Q: The target is a DUF192 domain-containing protein from Actinomycetota: MGAPQEFEPIWLVSKGNVLASGVRTVTRAQRRRGLMGVAVIEQPLVLQPCNWVHTIGMKATIDVAYVASNNIVIQTATMKPWRVGARIPATALIIEAAAGSFERWNLRVGDEVEVRHVER

The starting minibinder is: QFFTAGSLDDPSDFDALLRILRESRGRLREEAAREGEAPTGALEAFRRSASSPDREIYSPADLLRVVEEADQ

The predicted pose of the binder on its target:
């Protein structure tokens, strides 16, 4: 029996600084599941490709960032449970993180953020 | 809890989300009452899946209204 498809390990990088280690979705099923069943968000999750998310059934508030294909953050939001987020067609990927993460990283709308693959 | 991401270009993800909202109607009603939030008027954008220059997040009250109108 083969192992389940793992998330891709990544670093979030902005202006030459590593903001965090995290994971990126590899399959459509992973994008659909997201952080389902996760009570404590310990690392960021990158949903790619993705331009729309929801928090139906969540217990905790999260921060989300919409990032365009040129790696610029075009919008951020704090999402309480039982919400559907804004649709932003220009979005290439979404970063989901524990509430307060973007403030801690000083990551704002207009900043560049890169999702960098971690070599094995 | 979970995050679901879907492409706006895939109608099956929109239909699946609407189905989840319908199944969650009772809970959406409870959350809307607890929060006391009024609908924001984003319903048409949500229903049409059109891009919106407003950066609105749909609240439980908004979502309850979407379900109620879809059932008409």
């Amino acid at each position: 029996m083969g192992a389940p498809q793992e998330f891709e390990p990544i670093w979030l990088v902005s202006k030459g600084n590593v903001l965090a280690s995290g994971v990126r979705t590899v399959t459509r099923a992973q994008r659909r599941r997201g952080l389902m069943g996760v009570a404590v968000i310990e690392q960021p999750l990158v949903l790619q490709p993705c331009n729309w998310v929801h928090t139906i059934g969540m217990k905790a508030t999260i921060d989300v960032a919409y990032v365009a294909s040129n790696n610029i953050v075009i919008q951020t939001a704090t999402m309480k449970p039982w919400r559907v987020g804004a649709r932003i067609p220009a979005t290439a990927l979404i970063i989901e993180a524990a509430a307060g993460s973007f403030e801690r990283w000083n990551l704002r709308v207009g900043d560049e953020v890169e999702v960098r693959h971690v070599e094995r | 809890q979970f995050f679901t991401a879907g492409s706006l270009d895939d109608p099956s993800d929109f239909d699946a989300l609407l189905r989840i909202l319908r199944e969650s109607r009772g809970r959406l009603r409870e959350e809307a009452a607890r929060e006391g939030e009024a609908p924001t008027g984003a319903l048409e954008a949500f229903r049409r899946s059109a891009s919106s220059p407003d950066r609105e997040i749909y609240s439980p009250a908004d979502l309850l209204r979407v379900v109620e109108e879809a059932d008409q």

A: All structures and outcomes here come from predictions, and no affinity has been measured.

Q: Round one is T4K/F14E/S49E/L63Y. Binder L63 rests on target R83 and V84; the others make only glancing contacts. What happens?

A: Computed binding goes down sharply. No reliable complex is predicted, so the cause is unclear.

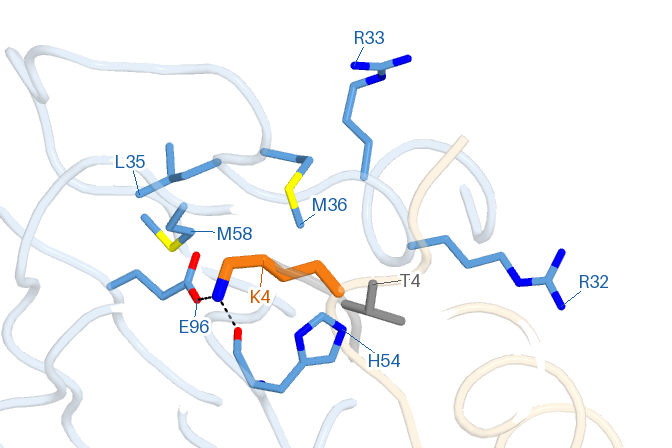
T4K near target R32 and H54, with old side chains gray, new ones orange and target residues blue. Each close-up shows one of several predicted models, with close polar atoms joined by dashes; only those that persist from model to model count as bonds in the text.

Q: What about T4N/A5L/L17M/L63R? Binder A5 touches target R31 and C50, while L17 meets target W52, H54 and V84.

A: Predicted affinity is far lower, again without a dependable pose. Both rounds replace L63, suggesting its compact hydrophobic side chain matters.

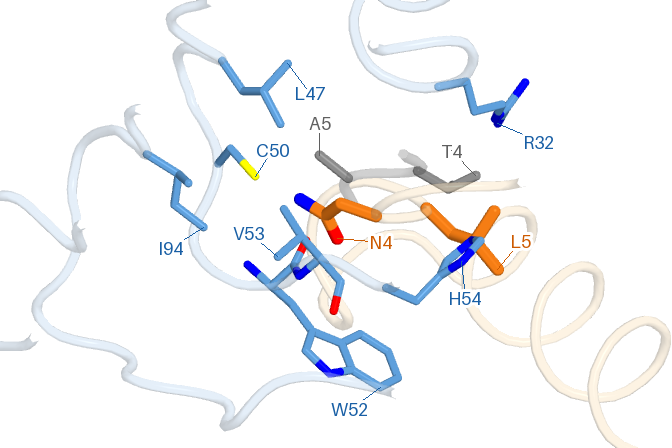
T4N/A5L overlaid on the earlier pose, near target W52 and H54.

Q: And F3Y/T4Y/S51E/Y58F? Binder F3 lies among target L35, M58 and their neighbors; Y58 pairs backbones with target V84.

A: Computed binding is essentially unchanged, so the start remains the working design. In a shifted pose, Y3 bonds to target V38's backbone and Y4 meets target L35. F58 keeps the backbone pairing, which needs no hydroxyl.

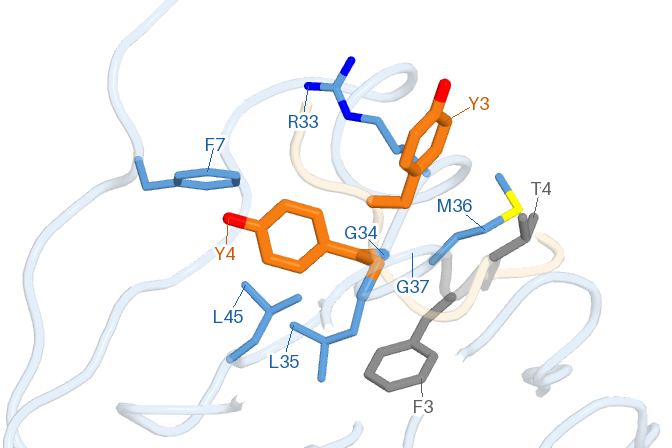
F3Y/T4Y near target L35 and M36.

Q: Next comes F2Y/T4F/S49Q/E56R. Binder F2 touches target H54, T4 and S49 make little contact, and E56 pairs backbones with target A86.

A: This is expected to be a stronger binder and becomes the working design. F4 lies against target R33 and H54, hydrogen-bonding to the latter's backbone. Q49 reaches target G85's backbone and R87. These larger side chains probably bridge gaps, though neither is tested alone.

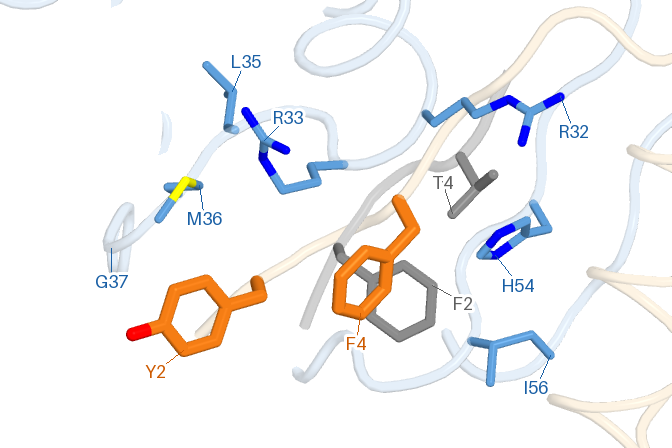
F2Y/T4F near target R33 and H54.

Q: How does F4Y/L8I/R27V/Y58F fare? Besides F4's contacts, binder L8 touches target W52 and R87, and R27 touches target W82.

A: Predicted affinity is lower. Y4 moves to target R32, giving up H54, and I8 keeps target W52 but loses R87. Losing backbone hydrogen bonds at both sites may be the cost.

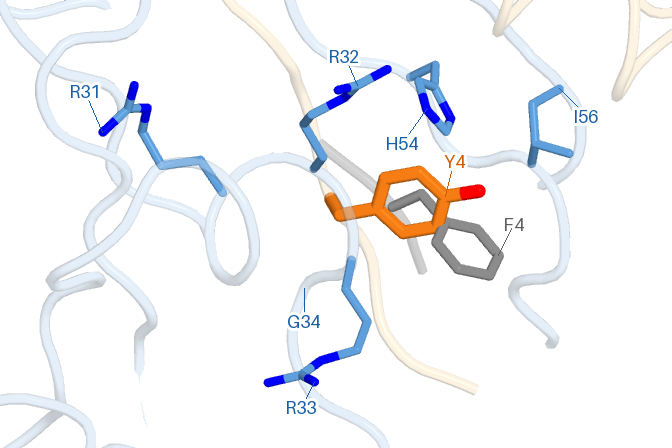
F4Y near target R32 and H54.

Q: What of F3R/Q49M/A50L/I57T? Binder F3 contacts target L35, M58 and E96; I57 contacts target M79 and R83.

A: Computed binding goes down steeply. R3 forms a salt bridge with target E96 but abandons the hydrophobic pair, M49 loses the bond to target G85, and T57 loses target M79. One charge pair apparently cannot replace that much packing.

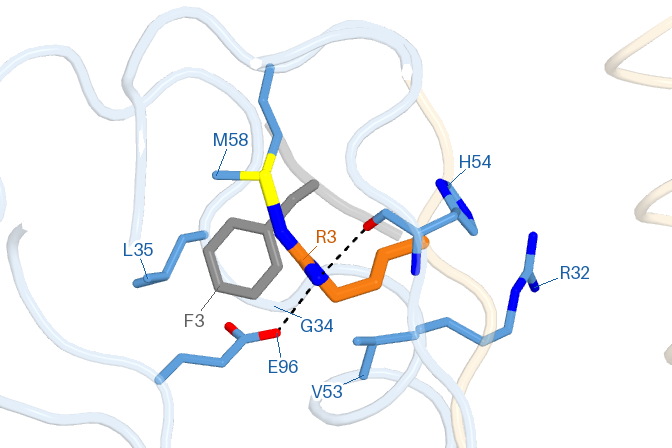
F3R near target L35, M58 and E96.

Q: Then F4Y/D10Y/D13Q/E31R? Binder D10 and D13 form salt bridges with target R28, and E31 touches target W82.

A: Predicted affinity stays about level. The pose shifts and both bridges go, while Y10 and Q13 meet target W52 and Q13 hydrogen-bonds to target N51. Binder R31 sits near the like-charged target R83. Gains and losses plausibly cancel.

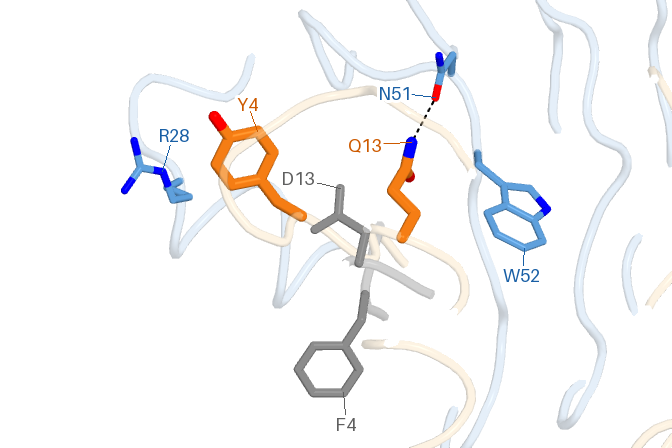
F4Y/D13Q with target R28, N51 and W52.

Q: Consider A5Q/D10I/L17F/E31W. Binder A5 only brushes the target, D10 pairs with target R28, and L17 touches target W52, H54 and V84.

A: These mutations are expected to reduce affinity. The binder shifts, and Q5 gains contacts along target G34 to M36. However, D10's salt bridge goes, F17 trades target W52 for I56, and F3 leaves target L35 and M58. The rearrangement may cost more than it gains.

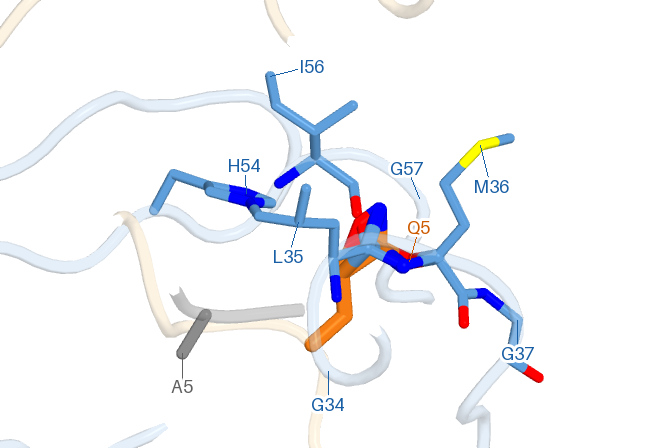
A5Q near target G34, L35 and M36.

Q: What does S7A/D9E/R27E/Y58F do? Binder S7 grazes target N51, D9 grazes target R87, and R27 rests on target W82.

A: Computed binding goes up, making this the working design. A7 pairs backbones with target R31, and E9 forms salt bridges with target R28 and R31. Glutamate's extra reach likely suits these arginines. Y58F has accompanied mixed outcomes, so it earns no separate credit.

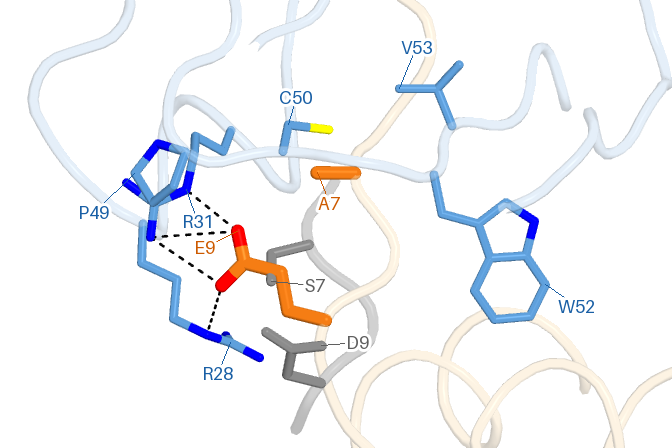
S7A/D9E near target R28 and R31.

Q: And Y2F/F4Y/F46L/Q49A? Binder F4 now touches target L35 and L45, F46 touches target V84, and Q49 meets target W52 and R87.

A: A weaker binder is expected. Y4 moves to target H54 and L46 to target W52, while A49 keeps its contacts. E9 loses both salt bridges, a plausible cause.

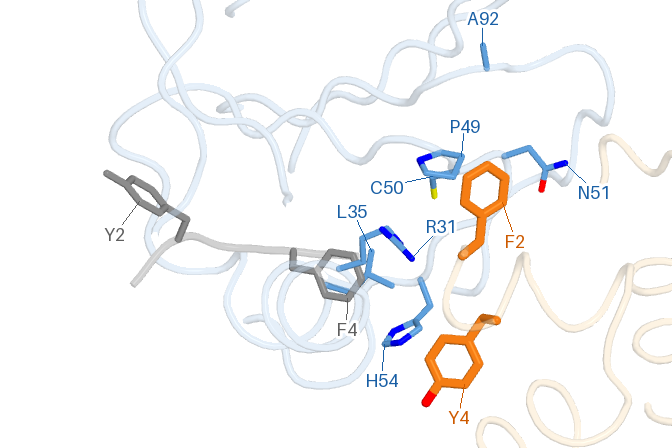
F4Y/Y2F near target L35, P49 and H54.

Q: How about F4L/A5P/F14E/A50K? Binder F4 holds target L35 and L45, A5 touches target V53, F14 touches target W52, and A50 hydrogen-bonds to target R87.

A: Predicted affinity is much lower. The pose shifts, L4 loses steady contact, and P5 and K50 only skim the surface. E14 pairs with target R87, but that seems poor compensation for the lost aromatic packing.

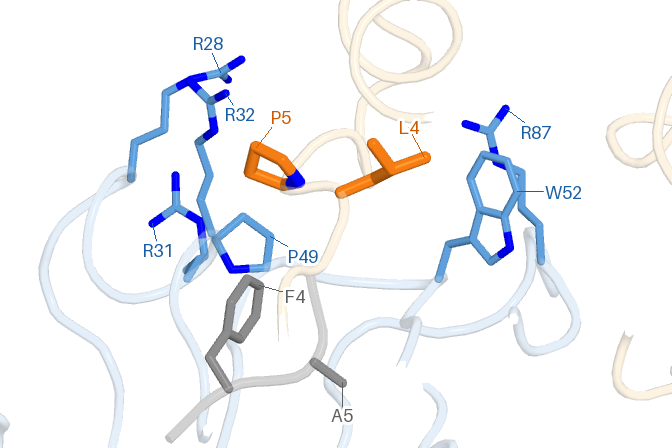
A5P/F4L near target R31, R32 and P49.

Q: What follows from Y2F/S12A/A16R? Binder Y2 brushes target L35 and V38; S12 and A16 brush target R32.

A: Computed binding hardly moves. F2 stays peripheral, A12 makes no lasting contact, and R16 approaches the like-charged target R32. These positions seem to contribute little here.

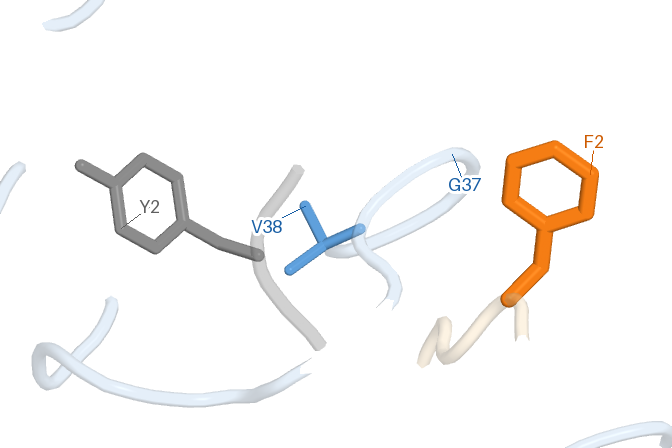
Y2F near target G37 and V38.

Q: And E23R/P53G/S59T? Binder P53 lies against target R87 and P89, S59 skims target W82 and R83, and E23 has no steady partner.

A: Predicted affinity is lower. G53 retains only faint contact, and F14 leaves target W52. With R23 and T59 adding nothing, lost packing may contribute in this setting.

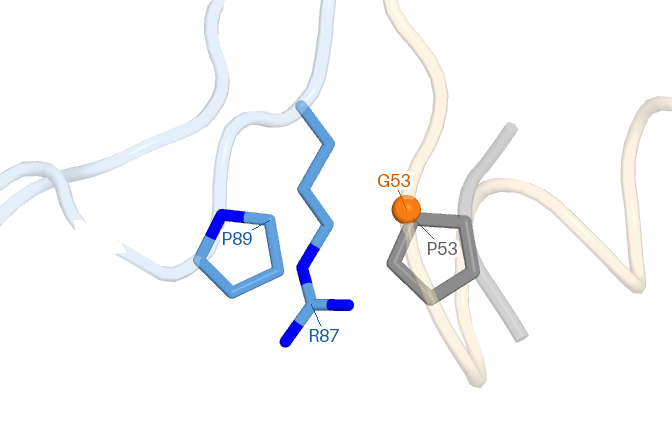
P53G with target R87 and P89.

Q: What about A16R/F46L/P53G? Binder A16 grazes target R32, F46 touches target V84, and P53 touches target R87 and P89.

A: This combination is expected to enhance affinity and becomes the working design. R16 lies against target R32 despite their like charges, G53 makes little contact, and L46 and A50 meet target W52. Each mutation appeared earlier in a neutral or losing set, so context seems decisive; the contacts don't fully explain the gain.

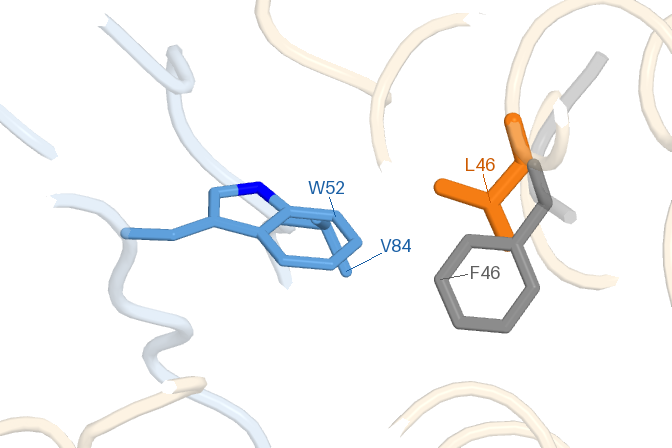
F46L with target W52 and V84.

Q: How does S24I/Q49E/P60H/L63W do? Binder S24, P60 and L63 cover target W82 to V84, while Q49 meets target W52 and G85.

A: Computed binding goes down drastically, with no trustworthy pose. Every L63 replacement has ended this way, hinting that larger residues don't fit, although other mutations always came along.

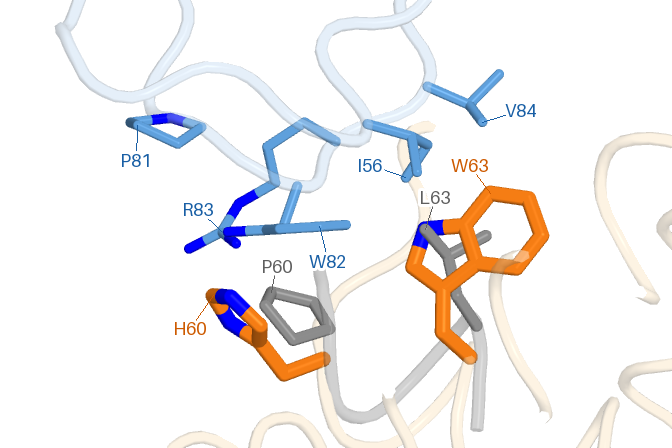
L63W/P60H near target W82, R83 and V84.

Q: And F3S/Q49R/R56Q/P60E? Binder F3 and R56 make only light contact, Q49 meets target W52 and G85, and P60 sits on target W82 and R83.

A: This is expected to be a far weaker binder. Yet S3 touches target M58, R49 keeps glutamine's contacts, and E60 gains a salt bridge with target R83. The contacts leave the drop unexplained.

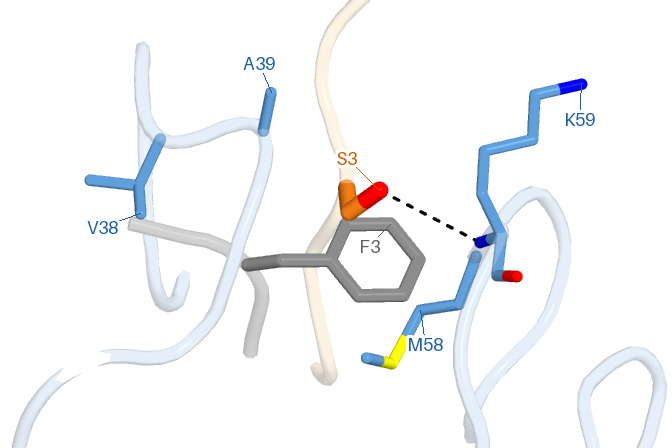
F3S near target V38 and M58.

Q: Which design comes out best?

A: The one from round fourteen, whose predicted affinity is far higher than the start's: QYFFAGALEDPSDFDRLLRILRESRGELREEAAREGEAPTGALEALRRQASSGDRRIFSPADLLRVVEEADQ

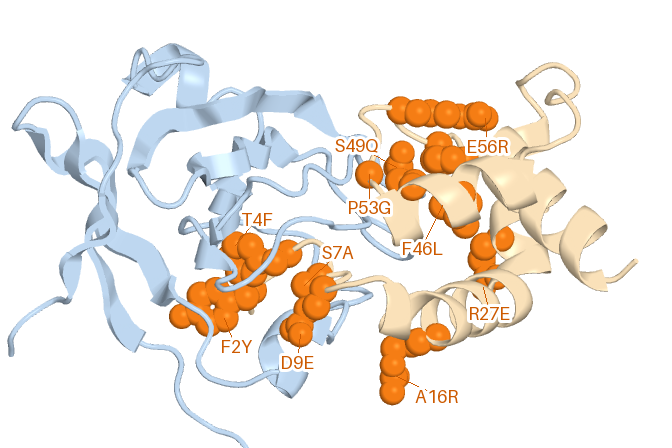
The final complex, target pale blue and binder pale orange, with mutated side chains as orange spheres.

Q: What does this target want from a binder?

A: The predictions favor hydrophobic cover for target W52 from binder L8, L17, L46 and A50, and for target I56 from I20 and L21. Compact P60 and L63 suit the target's W82 to V84 stretch.

They also favor acidic residues facing arginines: binder E9 and D13 against target R28, R31 and R32, and E35 against target R83. Backbone hydrogen bonds from binder positions 6 to 8, 54 and 58 secure both loops, and Q49's side chain reaches target G85.

Avoid enlarging L63, replacing P60, or exchanging the phenylalanines at binder positions 3, 4 and 14 for small or charged residues. Because mutations always came in groups, these preferences remain inferences.